The target was an FMN oxidoreductase from Bacilli.

Target sequence, possibly a single domain of the protein: MSYLQVSKSLTLPCGVTVKNRFVKTALSETMATDQHRSDARYEKLYRQWAMGGAGIVITGNVMVDRAAIAEPGNVVVDDERELPELQRWAQNGTLNQTQLWLQLNHPGRQSPKQFSARPVGPSAVPITGVNHRAFNPPRALTIDEIKELVTKFVRSAVIAQKAGFTGVQLHGAFGYLINQFLSKKPTGGLMNMVVLLRIGCGF

Starting nanobody (VHH), numbered sequentially along the chain: EVQLVESGGGLVQAGGSLRLSCVASGIIISDHVMAWYRQPPGNERDWVATILRTRPLYADSVKGRFTVSRDNAKNTLYLQMNSLEPEDTATYYCWDLDSRIWGQGTLVTVSS

Structure prediction before any mutation:
């Protein structure tokens, strides 16, 4: 009789086999350069995670849009200029048969005043509570802008694939953009685009 | 209980200097992303400086005049403010981005 179910492999619906059922979840590194790039510190960190034995390692969030930063020290993956750095990161993080997933994010209305004078969101609904003072009032995305954002997520996912990351995860929590679309309050004017995002998730 | 307490504010003549302190209790801030914001009278709270581990970032209006730093042994964030101008008059707040907690603020008044 075996009760070590978490050590068993798992074949995902997409056909990928993960060597065990342990996942290191996303955690912000806050180590990106002034140019929002990864470097040798990411390579060393993710080599250590990969050798740790989890079946899946999920990175801290990376931004799909250089104009929309969630926190200081975020990596941005919006074009191929940094592809060599990303390739070294992915090479180290996929050691030991590790699945390495790049977490893609857009902060929406939660882009701090340090980074965004007019953050965007599903609607112009501002952040409330004591933290509102760190954020400027948002503006609503147009339908065309939402379509452009979907394209930015796709572009970032393609770059991750080219770099050698074995998957992506969409950040849907903590009140960031996708979470804002999932909430009743921020999505009042954008119902069609919320449906499109749900169909497109690959987790 | 996590608490941030600012001190070191006061009245200073234009061209003068002040050093603000933000003492943390209930958390260890040595690896946190911390920031200074300021709220001029009658205005919104604006970003001043951020310390990313040891790397500082500054608003354009304070570059070269202000320095953010951290003393891990004292669990304290500092803002050294030099060449003060009347436009620097504000209540200064520290903010721990990781815990999303504000201090109570310390008032800086720069007279002309």
């Amino acid at each position: 009789m075996s009760y070590l179910q978490v050590s068993k492999s798992l074949t995902l619906p997409c056909g990928v086999t993960v060597k065990n059922r342990f996942v290191k979840t996303a955690l912000s590194e806050t180590m990106a350069t002034d140019q929002h790039r990864s470097d040798a510190r990411y390579e060393k960190l993710y080599r250590q995670w990969a050798m740790g034995g989890a079946g899946i390692v999920i990175t801290g969030n990376v931004m799909v849009d250089r104009a929309a930063i969630a926190e200081p020290g975020n990596v941005v993956v919006d074009d191929e200029r940094e592809l060599p750095e990303l390739q070294r990161w992915a090479q180290n993080g996929t050691l030991n048969q590790t699945q390495l997933w790049l977490q893609l994010n857009h902060p929406g209305r939660q882009s701090p005043k340090q980074f965004s004078a007019r953050p965007v969101g599903p609607s112009a609904v501002p952040i409330t509570g004591v933290n509102h003072r760190a954020f400027n009032p948002p503006r609503a995305l147009t339908i065309d802008e939402i379509k452009e954002l979907v394209t930015k997520f796709v572009r970032s996912a393609v770059i991750a694939q080219k770099a050698g990351f074995t998957g992506v995860q969409l950040h849907g929590a903590f009140g960031y953009l996708i979470n804002q679309f999932l909430s009743k309050k921020p999505t009042g004017g954008l119902m069609n685009m919320v449906v499109l995002l749900r169909i497109g998730c690959g987790f | 209980e996590v608490q941030l307490v600012e001190s070191g504010g006061g009245l200073v003549q234009a061209g003068g200097s002040l050093r603000l302190s933000c003492v943390a209790s209930g958390i260890i801030i040595s690896d946190h992303v911390m920031a200074w914001y300021r709220q001029p009278p009658g205005n919104e709270r604006d970003w001043v400086a951020t310390i990313l581990r040891t790397r500082p970032l500054y608003a354009d209006s304070v570059k070269g005049r202000f320095t953010v730093s951290r003393d891990n042994a004292k669990n304290t964030l500092y803002l050294q403010m030099n060449s003060l101008e009347p436009e620097d008059t504000a209540t200064y707040y520290c903010w721990d981005l990781d815990s999303r907690i504000w201090g109570q603020g310390t008032l800086v008044t720069v007279s002309s």

All structures and outcomes were computed rather than measured, each effect coming from a comparison of predicted interfaces.

## Variant 1: L57Q

The mutation L57Q, in CDR2 of the nanobody, was predicted to strengthen binding greatly. The leucine had only grazed target residues D34, P72 and Q114, whereas the glutamine formed a hydrogen bond with Q114. An amide probably suited this polar neighbour better than a hydrocarbon side chain did. Elsewhere, binder Y37 came to rest against target K113, and binder L97 against target P72. The variant became the parent sequence.

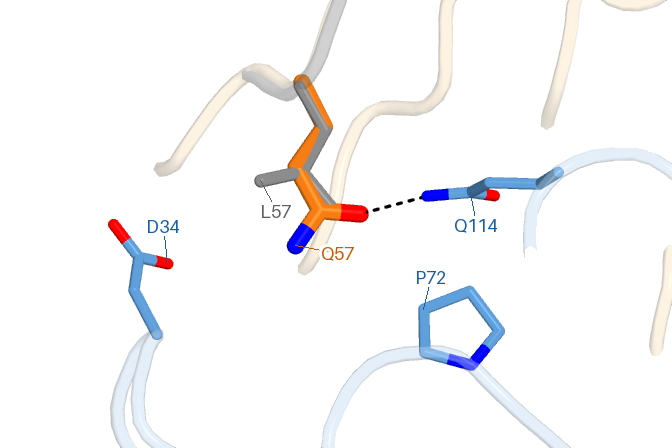
L57Q with target residues D34, P72 and Q114; in the close-ups, the old side chain is gray, the new one orange and the target's residues blue. Each close-up shows one of several predicted models, with close polar atoms joined by dashes; only those that persist from model to model count as bonds in the text.

## Variant 2: L52Y

With L52Y, also in CDR2, computed binding went down sharply. The leucine had nestled against target T30, P72 and G73. The tyrosine variant could not be placed reliably on the target, so its contacts were unknown, but a rigid ring may have been too bulky for this site. The parent sequence was kept.

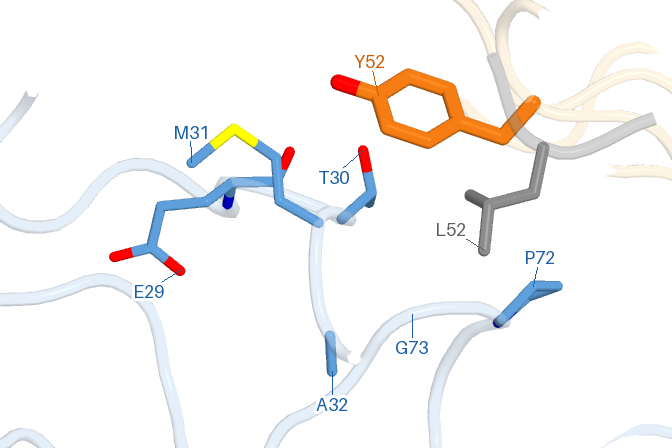
L52Y laid onto the parent's pose, with target E29, T30, M31, A32, P72 and G73.

## Variant 3: R55F

The CDR2 variant R55F ranked far lower than the parent sequence and was discarded. The arginine had formed a salt bridge with target D34, donated a hydrogen bond to the backbone of A32 and lain against T33 and D34, although it also sat near the like charge of target R41. No dependable complex emerged with phenylalanine, which has no polar group to offer an aspartate.

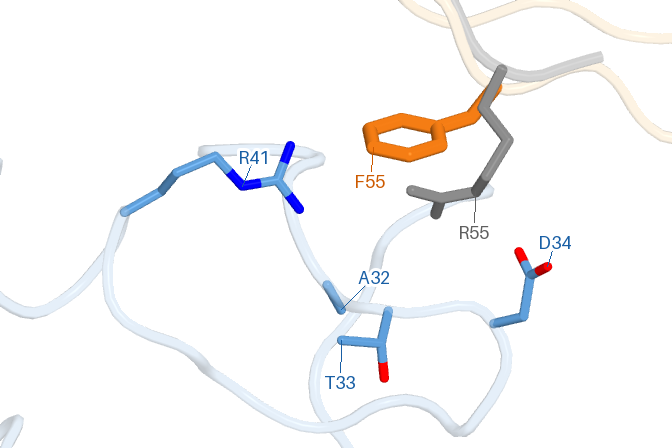
R55F superimposed on the parent's pose, with target A32, T33, D34 and R41.

## Variant 4: Q57R

Q57R was predicted to bind far worse and was not retained. It replaced the glutamine that bonded to target Q114, and the binding geometry became uncertain. Arginine can donate hydrogen bonds too, so its greater length, its charge or its inability to accept a hydrogen bond may have been responsible.

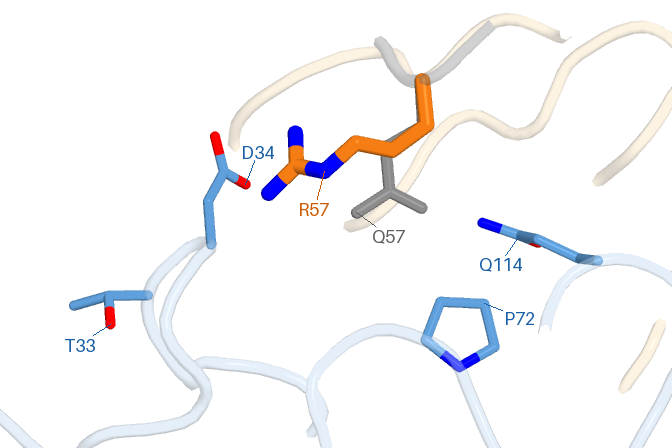
Q57R placed on the parent's pose, with target T33, D34, P72 and Q114.

## Variant 5: Q57V

Valine at the same position, Q57V, also lowered computed binding steeply. Its short, nonpolar side chain could not reproduce the hydrogen bond to target Q114, and no trustworthy arrangement was found. Taken with the leucine and arginine results, this suggested a preference for a neutral polar group, and Q57 stayed.

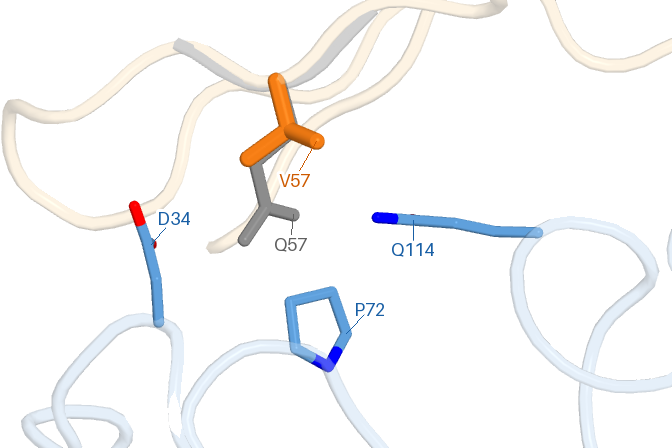
Q57V laid onto the parent's pose, with target D34, P72 and Q114.

## Variant 6: R53Y and R55N

Together, the CDR2 mutations R53Y and R55N were predicted to weaken binding severely. Binder R53 had formed hydrogen bonds with target T30 and the backbone of E29, while R55 had supplied the salt bridge to target D34. The variant lacked a reliable placement, and this comparison alone could not divide the loss between the mutations. Neither was carried forward.

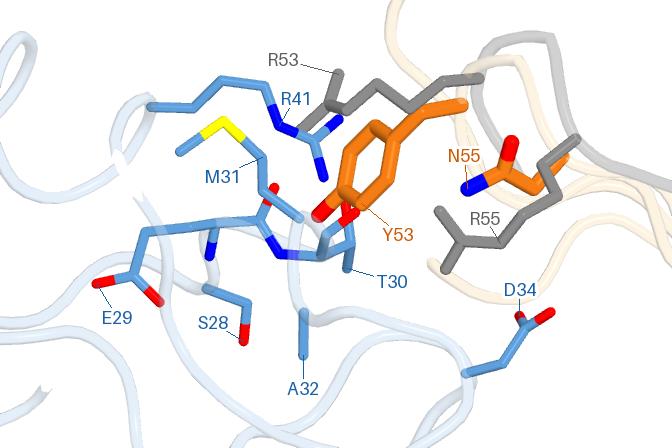
R53Y and R55N superimposed on the parent's pose, with target S28, E29, T30, M31, A32, D34 and R41.

## Variant 7: R55K

R55K ranked about level with the parent sequence. Lysine preserved the salt bridge with target D34 but gave up the arginine's contacts with A32 and T33, and no longer sat close to target R41. Binder Y37 gained a hydrogen bond to the backbone of target A134, and binder W95 bonded to target N131 and touched F135. Meanwhile, binder L52 and L97 lost contact with target G73 and P72, respectively. The changes appeared to balance, and R55 was kept.

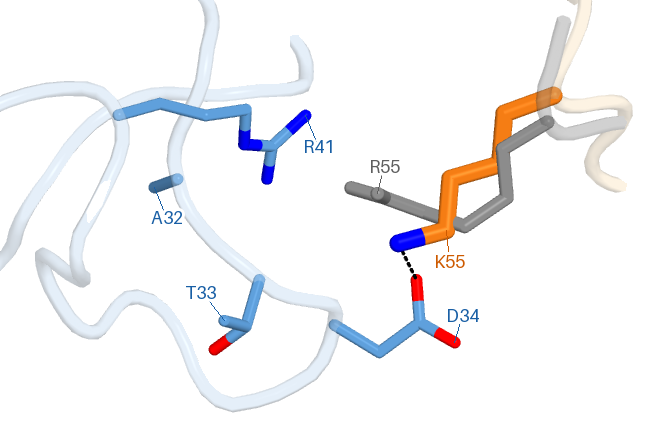
R55K with target A32, T33, D34 and R41.

## Variant 8: R53F and Q57R

Combining R53F with Q57R gave a variant that ranked far lower and was set aside. Phenylalanine could not make the arginine's hydrogen bonds to target E29 and T30, and the glutamine facing target Q114 was gone as well. No clear binding mode was obtained. Because Q57R had caused a large drop alone, the result said little about position 53.

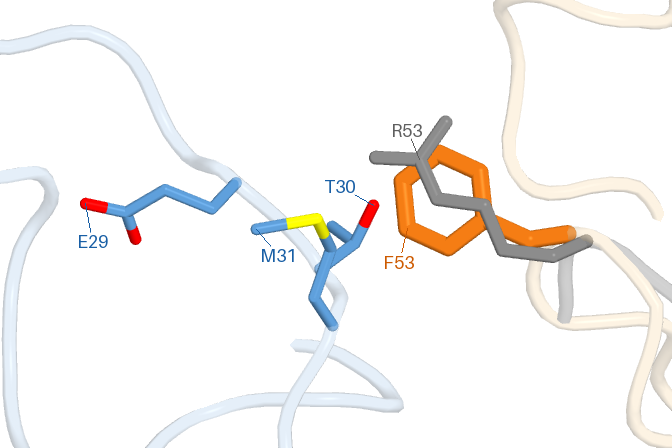
R53F placed on the parent's pose, with target E29, T30 and M31.

## Variant 9: L52F

Computed binding fell heavily with L52F, leaving the parent sequence in place. As with tyrosine, the leucine's fit against target T30, P72 and G73 gave way to an uncertain complex. Since phenylalanine has no hydroxyl, the ring itself was the likelier difficulty in both variants.

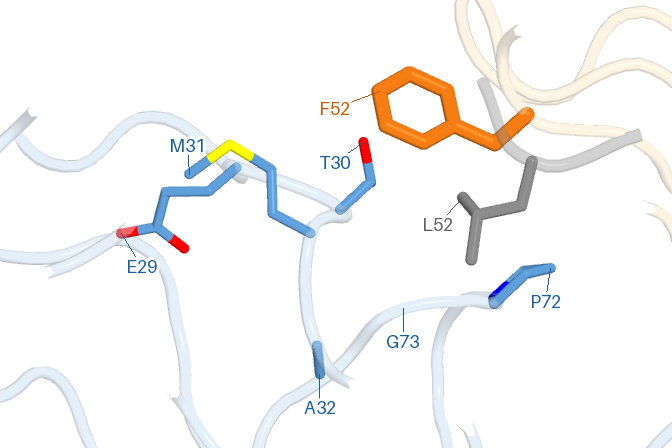
L52F laid onto the parent's pose, with target E29, T30, M31, A32, P72 and G73.

## Variant 10: L52V

L52V left predicted binding essentially unchanged. The smaller valine still met target T30 and P72 but no longer reached G73. Binder R53 lost its hydrogen bond to target T30, and binder L97 its contact with P72, while binder Y37 and W95 made the same gains as with R55K. The site seemed to tolerate shrinking better than enlargement, but with no net benefit, L52 remained.

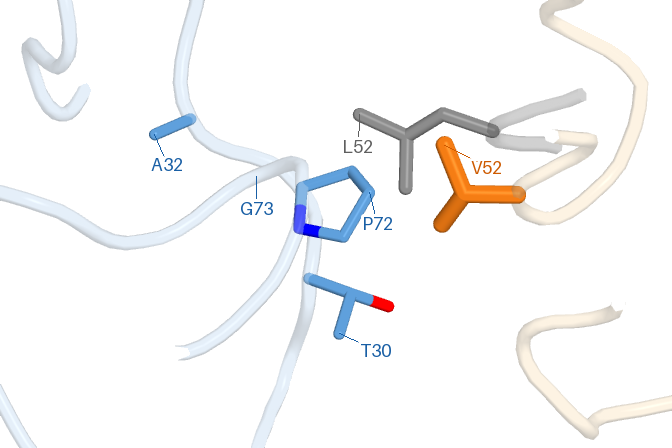
L52V with target T30, A32, P72 and G73.

## Variant 11: R53N and Q57V

The variant carrying R53N and Q57V was predicted to bind much worse and was dropped. Its position on the target was unresolved. Asparagine may have been too short to reach target E29 and T30 as arginine had, but Q57V, which removed the partner of target Q114, was already enough to explain a loss of this size.

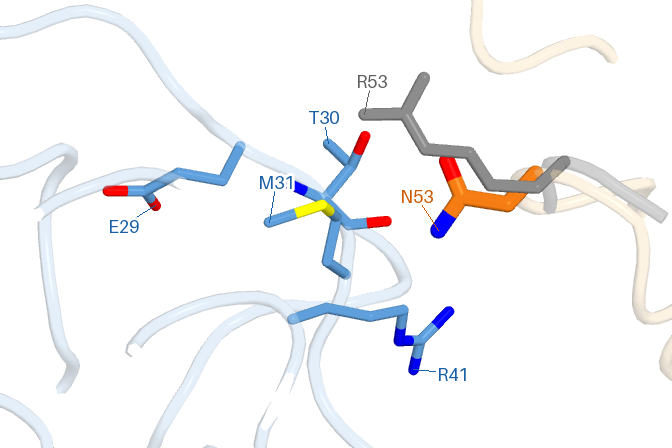
R53N superimposed on the parent's pose, with target E29, T30, M31 and R41.

## Variant 12: R55N

On its own, R55N made no appreciable difference to computed binding and was not adopted. Asparagine replaced the salt bridge to target D34 with a hydrogen bond, suggesting that a polar partner could suffice without a charge. Binder Y37 and W95 again gained contacts, whereas binder T50 and L97 parted from target P72, and L52 from target G73. The result also pointed to R53Y, alone or in combination, as the source of the loss in variant 6.

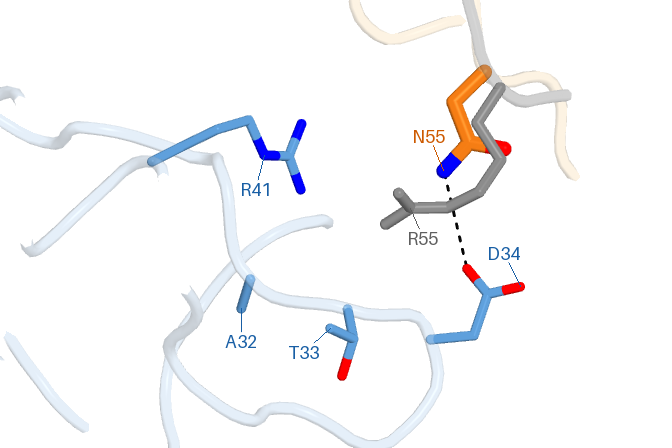
R55N with target A32, T33, D34 and R41.

## Variant 13: L97F

The CDR3 mutation L97F was predicted to strengthen binding. Leucine had touched only target P72, while phenylalanine also reached E71 and P112. Aromatic rings often sit well against proline, and the broader side chain probably covered this loop surface more fully. The variant became the new parent sequence.

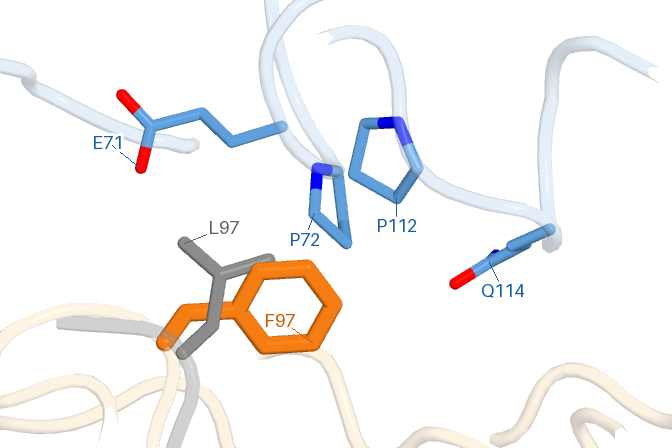
L97F with target E71, P72, P112 and Q114.

## Variant 14: R55H and R100H

With R55H in CDR2 and R100H in CDR3, the nanobody ranked lower. H55 formed a hydrogen bond with target D34 but lost the salt bridge and the bond to the A32 backbone. H100 still touched target N131, but lacked the arginine's hydrogen bond to Q110 and its contact with F135.

Binder R53 also lost its bonds to target E29 and T30, and binder L52 drew away from T30. A new contact between binder T54 and target R41, and a hydrogen bond from binder Q57 to target D34, apparently did not compensate. Neither mutation was tested alone, and both were discarded.

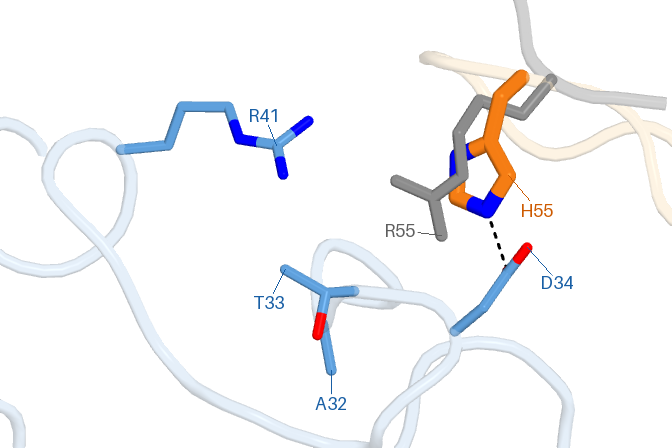
R55H with target A32, T33, D34 and R41.

## Variant 15: V33A and T50S

Computed binding went up with V33A in CDR1 and T50S in CDR2. A33 retained the contact with target P72 but not that with T30, while S50 kept the hydrogen bond to target Q114 and no longer touched P72. Binder Y37 gained a hydrogen bond to the backbone of target A134, and binder D98 was no longer close to the like charge of target E71, although binder R53 lost a hydrogen bond to T30.

The local contacts did not explain the gain, but smaller side chains may have let the nanobody settle more comfortably around P72. Neither mutation could be credited separately, and both entered the parent sequence.

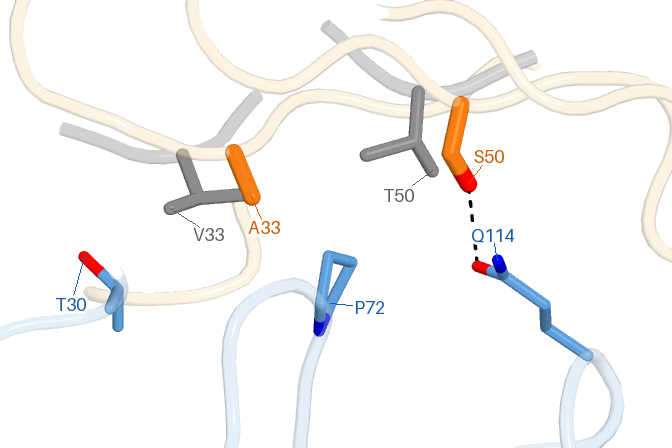
V33A and T50S with target T30, P72 and Q114.

## Variant 16: L52F

Introduced into this updated parent sequence, L52F was predicted to bind worse. This time the complex could be modelled, with phenylalanine touching target G73 in addition to the leucine's partners, T30 and P72. However, binder R53 now lay near the like charge of target R41. The smaller residues at 33 and 50 may have helped to accommodate the ring, but the added contact brought no net benefit, and leucine was retained.

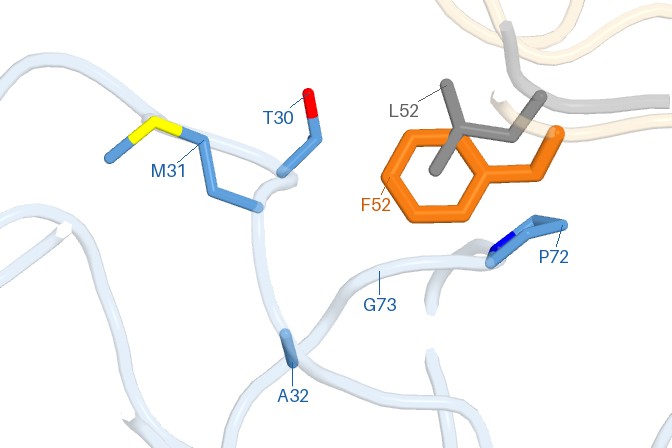
L52F with target T30, M31, A32, P72 and G73.

## The final design and the target's preferences

The best design overall was variant 15, which carried V33A, T50S, L57Q and L97F. It ranked far higher than the starting nanobody, and its interface was predicted with confidence.

Final sequence: EVQLVESGGGLVQAGGSLRLSCVASGIIISDHAMAWYRQPPGNERDWVASILRTRPQYADSVKGRFTVSRDNAKNTLYLQMNSLEPEDTATYYCWDFDSRIWGQGTLVTVSS

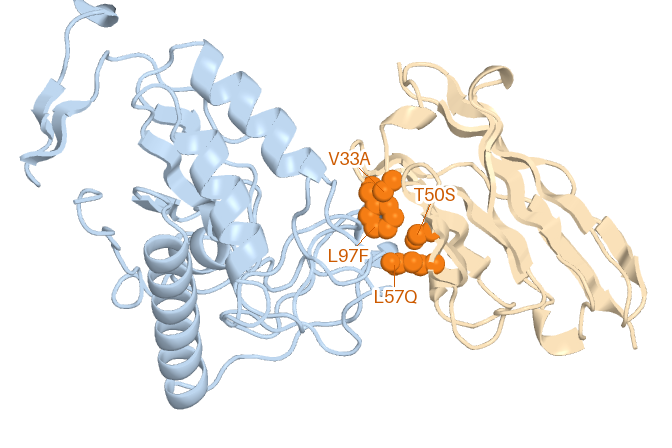
The final complex, with the target in pale blue, the binder in pale orange and the side chains that differ from the start as orange spheres.

The predictions favoured neutral hydrogen-bonding partners for target Q114, above all glutamine at binder position 57, joined by S50 and framework W47. Around target P72, they favoured an aromatic ring at 97, a compact aliphatic residue at 52, and the small pair A33 and S50. Target D34 was best met by a polar side chain at 55, where arginine, lysine and asparagine ranked alike.

Binder R53, bonded to the backbone of target E29 and T30, and binder R100, bonded to target Q110, appeared worth keeping, although neither was changed in isolation. Binder Y37, R45, W95 and W102 together covered target K113, V130, R133 and A134, but their preferences went untested. The predictions argued against aromatic rings at 52, phenylalanine at 55, and leucine, valine or arginine in place of the glutamine at 57.